Researcher: The starting design is a 76-residue minibinder against the transcriptional repressor NrdR.

Target: MNCPYCAHTETRVVDKRESEDESTRRRRECTSCVKRFTTYERVESLDMTVVKRNGAKEPFMREKILMGMKRACEKRPITDAEIEEAVDSVERVLRRRKSTEVKSTDIGDLVLRKLKALDEVAYIRFASVYQSFESAKAFAKEVAALKI

Starting binder: SEEERRELREFVERRRASLKKQKKEIRALREMIAAARRAGRAGRGRARRLEEFLRAYMEFVEANRRDREEALRRLQ

How does it sit?

Modeller: Two binder helices lie against a largely helical site. L29, M32, F53 and Y57 cover a nonpolar patch around the target's I124, F139 and V143, while F60, N64 and D67 meet target R71. All structures and binding outcomes here are predictions from modelling, not measurements.

Researcher: Binder F60 packs against target R71, R125 and V129. Does F60R leave affinity intact?

Modeller: No, predicted affinity drops sharply, and the mutant has no reliable placement. A positive charge probably sits badly between two target arginines.

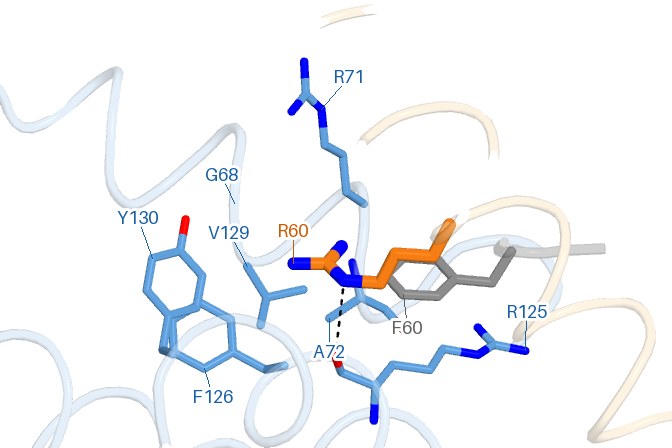
F60R near target R71, R125 and V129, with the old side chain gray, the new one orange and target residues blue. Throughout, dashed lines are the polar contacts of just the one model drawn; the text follows the consensus of the predictions, so the two can differ.

Researcher: Binder R15 lies near the like-charged target R71, to which N64 hydrogen-bonds. Can R15Y/N64E be regarded as beneficial?

Modeller: No, it is predicted to be highly detrimental. No convincing complex emerges, so the contacts cannot say why these seemingly sensible charge changes fare poorly.

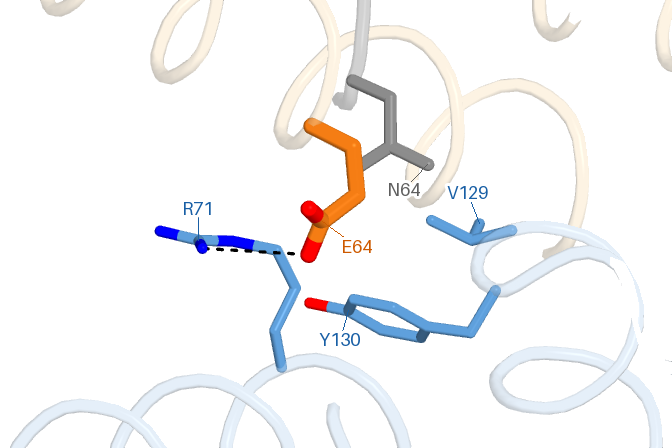
N64E with target R71, V129 and Y130.

Researcher: Binder Y57 packs against target I124, R125, S128 and F139 and hydrogen-bonds to S128, while E59 grazes target K75. Is Y57L/E59L favourable or unfavourable?

Modeller: Strongly unfavourable, by prediction. L57 keeps only F139, L59 finds no lasting partner, and binder L29 loses target V143. Leucine may be too small to stand in for the ring, though E59L could contribute.

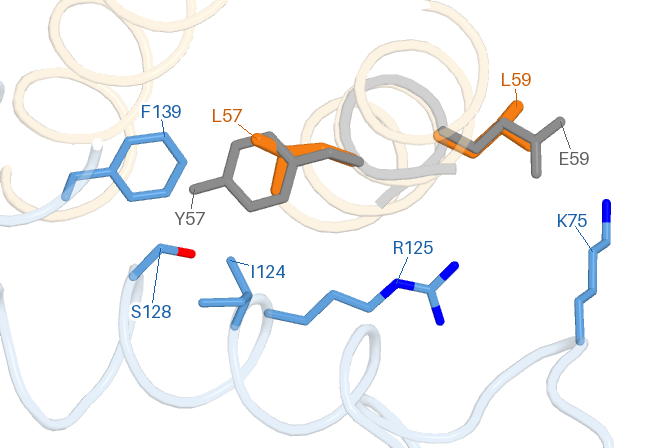
Y57L/E59L with target K75, I124, R125, S128 and F139.

Researcher: Binder K21 hydrogen-bonds to target S132, and F53 nestles among target V121, I124, V143 and I148. Is K21D/F53Y a worse binder than the incumbent, still the starting design?

Modeller: Yes, it is expected to bind far worse, and its position on the target is uncertain. A hydroxyl may be unwelcome in that greasy pocket, but the charge reversal at 21 is also suspect.

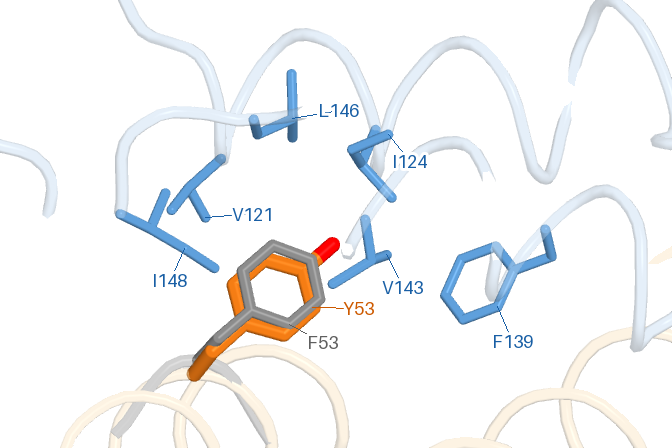
F53Y with target V121, I124, V143 and I148.

Researcher: Binder R49 packs against target I148 and hydrogen-bonds to its backbone, and D67 forms a salt bridge with target R71. What does R49I/D67E do to affinity?

Modeller: It lowers predicted affinity greatly. The salt bridge and I148 packing survive, but isoleucine cannot make the hydrogen bond. Binder E25 gains target A136, while M32, F53 and Y57 lose target V143, I124 and R125 respectively, suggesting that the core loosens.

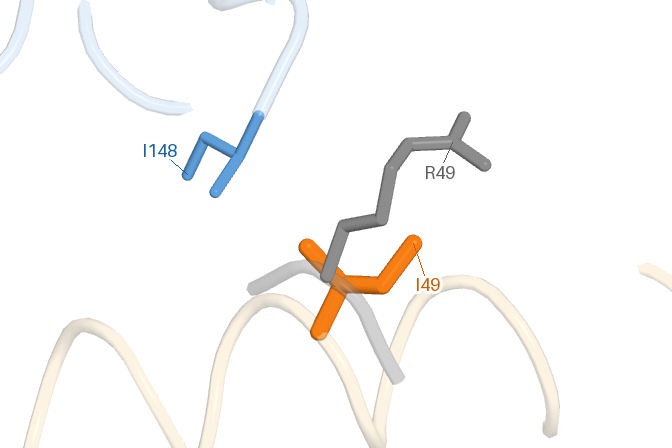
R49I beside target I148.

Researcher: Would F60N, at the ring touching target R71, R125 and V129, make the binder hold on more firmly?

Modeller: No, much less firmly in the model. N60 retains only R125, and new packing between binder K21 and target S132 does not compensate. With arginine also faring poorly, this spot seems to need a broad nonpolar surface.

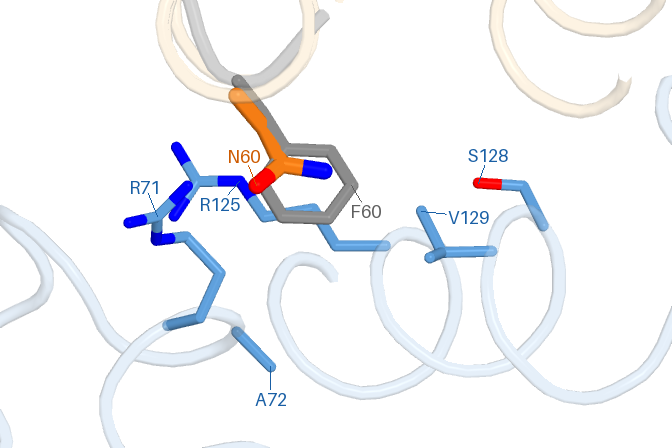
F60N with target R71, R125 and V129.

Researcher: Binder E25 rests on target F139, and F53 fills the pocket lined by target V121, I124, V143 and I148. Does affinity survive E25L/F53Q?

Modeller: No, computed affinity falls steeply, with no dependable binding arrangement. Burying a polar amide in place of the ring is the likelier cause, although E25L is not tested separately.

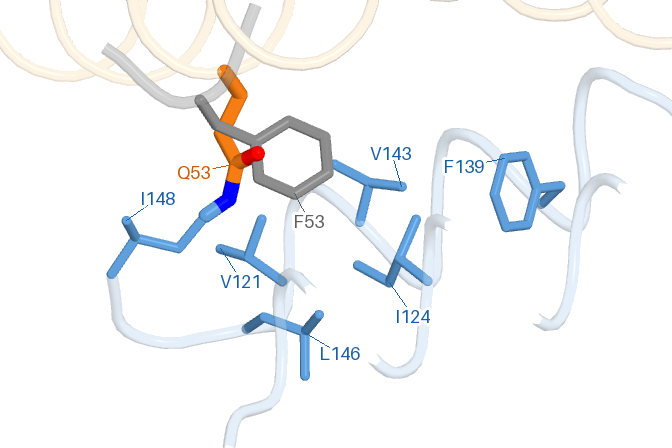
F53Q with target V121, I124, V143 and I148.

Researcher: Is K21E/D67E beneficial? It alters the binder residues that hydrogen-bond to target S132 and pair with target R71.

Modeller: No, it is predicted to be detrimental. E67 keeps the salt bridge and adds packing against R71, but E21 has no stable contact. The lost hydrogen bond may matter, or the longer acid may fit less well.

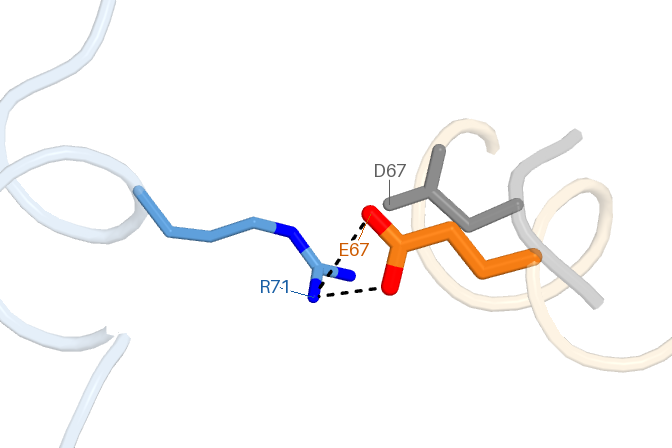
D67E beside target R71.

Researcher: Binder M32 covers target A140, V143 and A144, and R46 hydrogen-bonds to the A144 backbone. Is M32L/R46K favourable or unfavourable?

Modeller: Unfavourable, the model says. L32 misses V143 and K46 only brushes A144, so both replacements may lack reach. Binder S18 gains a hydrogen bond to the backbone of target V129, and A28 meets target A136, without making up the difference.

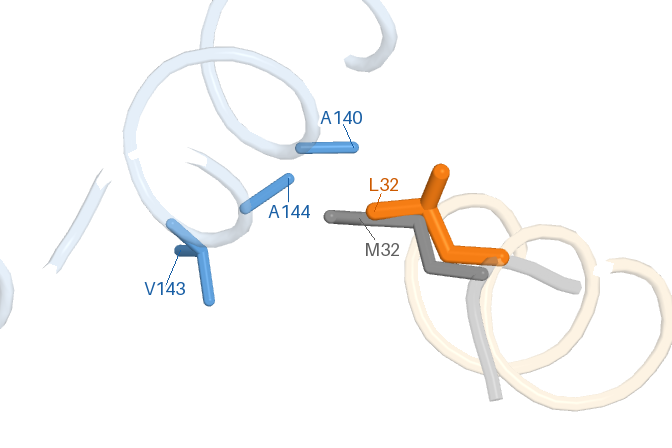
M32L with target A140, V143 and A144.

Researcher: Binder Q22 and Y57 both hydrogen-bond to target S128, and Y57 also packs from I124 across to F139. Does Q22P/Y57I bind worse than the incumbent?

Modeller: Yes, far worse by prediction. P22 touches S128 and I57 touches I124 and S128, but both hydrogen bonds vanish. The binder shifts, bringing L19 onto target V129 and Y130 and taking M32 off target A144. Proline may distort the first helix, and isoleucine covers less than a ring.

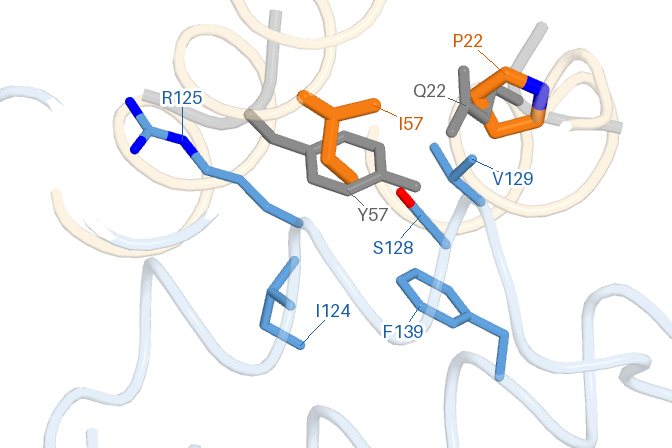
Q22P/Y57I with target I124, R125, S128, V129 and F139.

Researcher: Binder A56 hydrogen-bonds through its backbone to target R125. What does A56F do to affinity?

Modeller: It lowers computed affinity substantially. The hydrogen bond persists, so the contacts offer no explanation. Possibly there is little room for more than a methyl group.

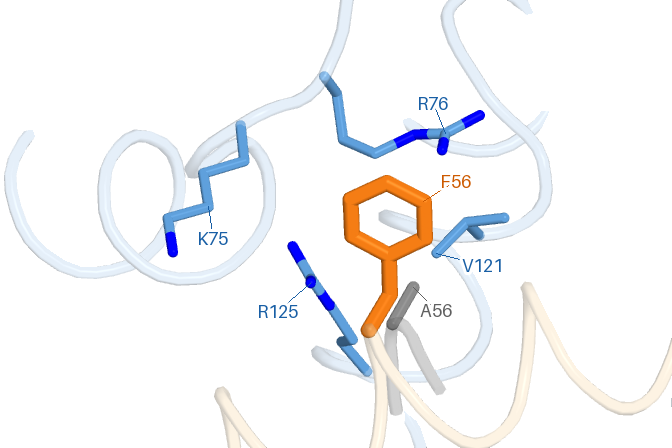
A56F with target K75, R76, V121 and R125.

Researcher: Binder Y57 packs against target I124, R125, S128 and F139, with a hydrogen bond to S128, and N64 hydrogen-bonds to target R71. Would Y57F/N64L hold on more firmly?

Modeller: Yes, more firmly, as predicted, and this mutant becomes the incumbent. F57 keeps all of the ring's packing, L64 lightly touches target R71 and V129, and binder E25 now hydrogen-bonds to S128. The old hydrogen bonds appear dispensable, perhaps because nonpolar groups are cheaper to bury, but neither replacement can take sole credit.

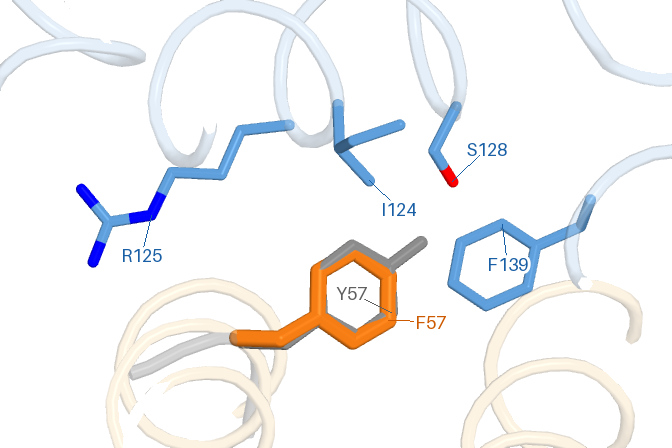
Y57F with target I124, R125, S128 and F139.

Researcher: On that new incumbent, L64 just skims target R71 and V129. Does L64W leave affinity intact?

Modeller: No, predicted affinity drops. W64 packs more fully against both residues, while binder E25 loses its bond to target S128. Extra contact does not guarantee improvement, and the bulky indole may be awkward to accommodate.

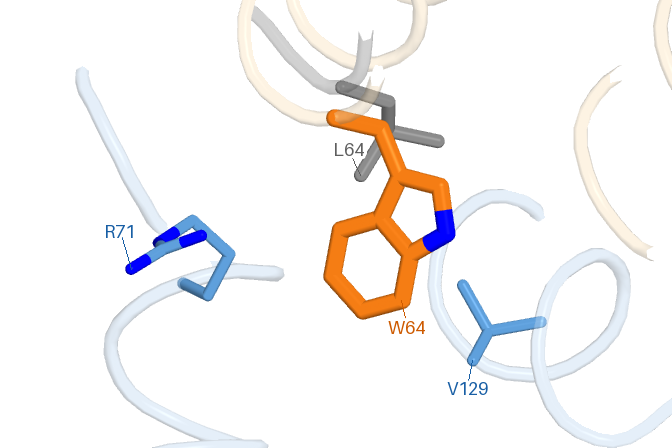
L64W with target R71 and V129.

Researcher: Binder A56 has its backbone bond to target R125, and F57 spans target I124, R125, S128 and F139. Can A56T/F57M be considered beneficial?

Modeller: No, it is modelled as very detrimental. T56 keeps the bond and adds target V121, but M57 lets go of S128 and F139. Binder L29 loses target V143, while A28 gains target A136. A flexible chain probably replaces the flat ring poorly, and threonine may crowd its site.

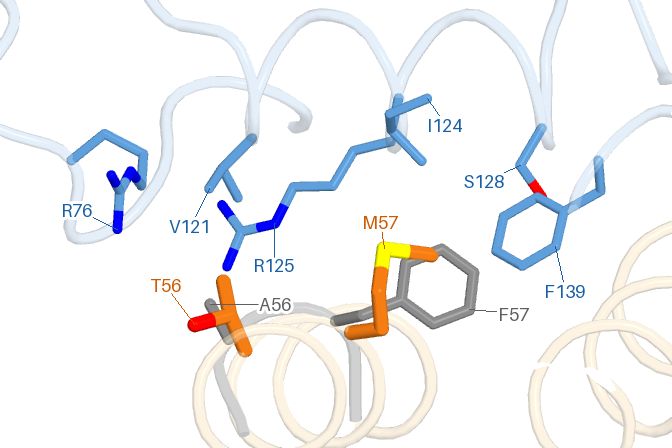
A56T/F57M with target V121, I124, R125, S128 and F139.

Researcher: Binder S18 makes only glancing contact with target S128 and V129. Is S18V favourable or unfavourable?

Modeller: Favourable in the prediction, so it joins Y57F/N64L in the incumbent. V18 packs against V129, plausibly giving that nonpolar side chain a better partner than serine. The gain comes even though binder E25 loses its hydrogen bond to S128, which suggests that bond matters little.

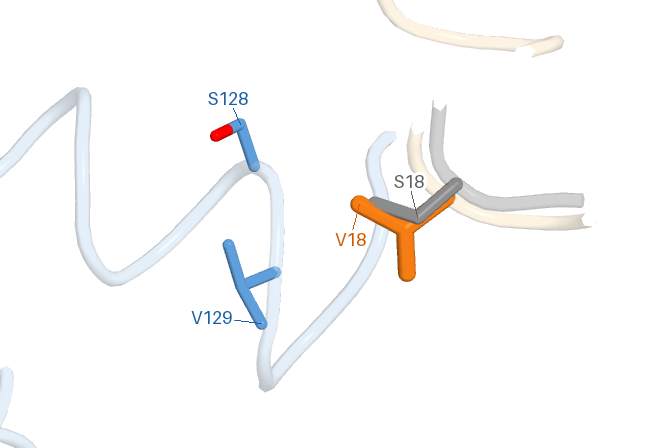
S18V with target S128 and V129.

Researcher: Binder F53 contacts target V121, I124, V143 and I148, and A56 bonds through its backbone to target R125. Is F53Y/A56P worse than the incumbent?

Modeller: Yes, it is expected to bind much worse. Y53 trades I124 for target L146, and P56 loses the hydrogen bond. Binder M32 also leaves V143, and R49 no longer bonds to the I148 backbone. Proline probably disturbs the second helix, and the hydroxyl may displace the ring.

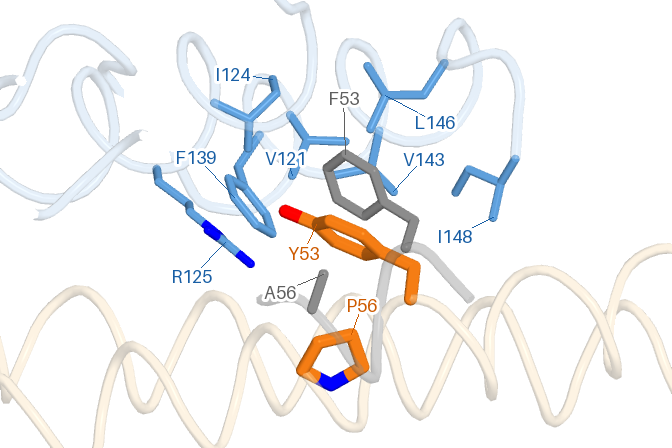
F53Y/A56P with target V121, I124, R125, V143, L146 and I148.

Researcher: Which design is best overall?

Modeller: The one carrying S18V/Y57F/N64L. It is predicted to bind far better than the start, with a confidently modelled interface in which L64 now packs against target R71.

Final binder: SEEERRELREFVERRRAVLKKQKKEIRALREMIAAARRAGRAGRGRARRLEEFLRAFMEFVEALRRDREEALRRLQ

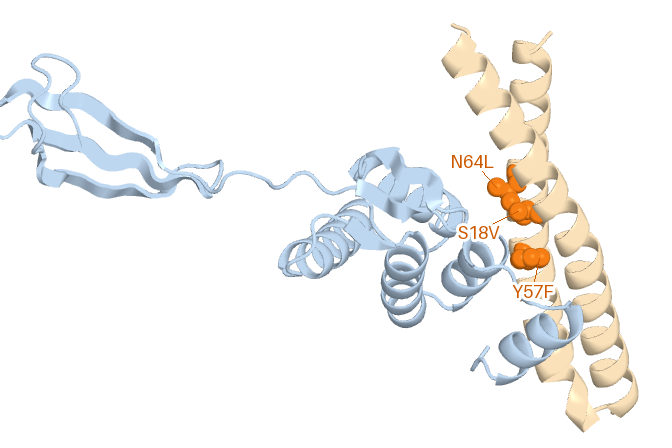
The final complex, with the target pale blue, the binder pale orange and side chains that differ from the start as orange spheres.

Researcher: What does this target want from a binder?

Modeller: The predictions favor a nonpolar core built on three binder phenylalanines: F53 in the pocket of target V121, I124, V143 and I148, F57 between I124 and F139, and F60 against R71, R125 and V129. Binder L29 and M32 extend this cover around target V143. Modest nonpolar side chains suit the flank, with valine at 18 against target V129 and leucine at 64 beside R71, while 56 does best as alanine.

The favored design also keeps binder Q22 bonded to target S128, R49 to the I148 backbone, and D67 paired with R71.

The predictions argue against polar residues at 60, bulk at 56 and tryptophan at 64. Polar groups at 53, non-aromatic residues at 57 and prolines within the helices also look unfavourable, though that evidence comes only from paired replacements.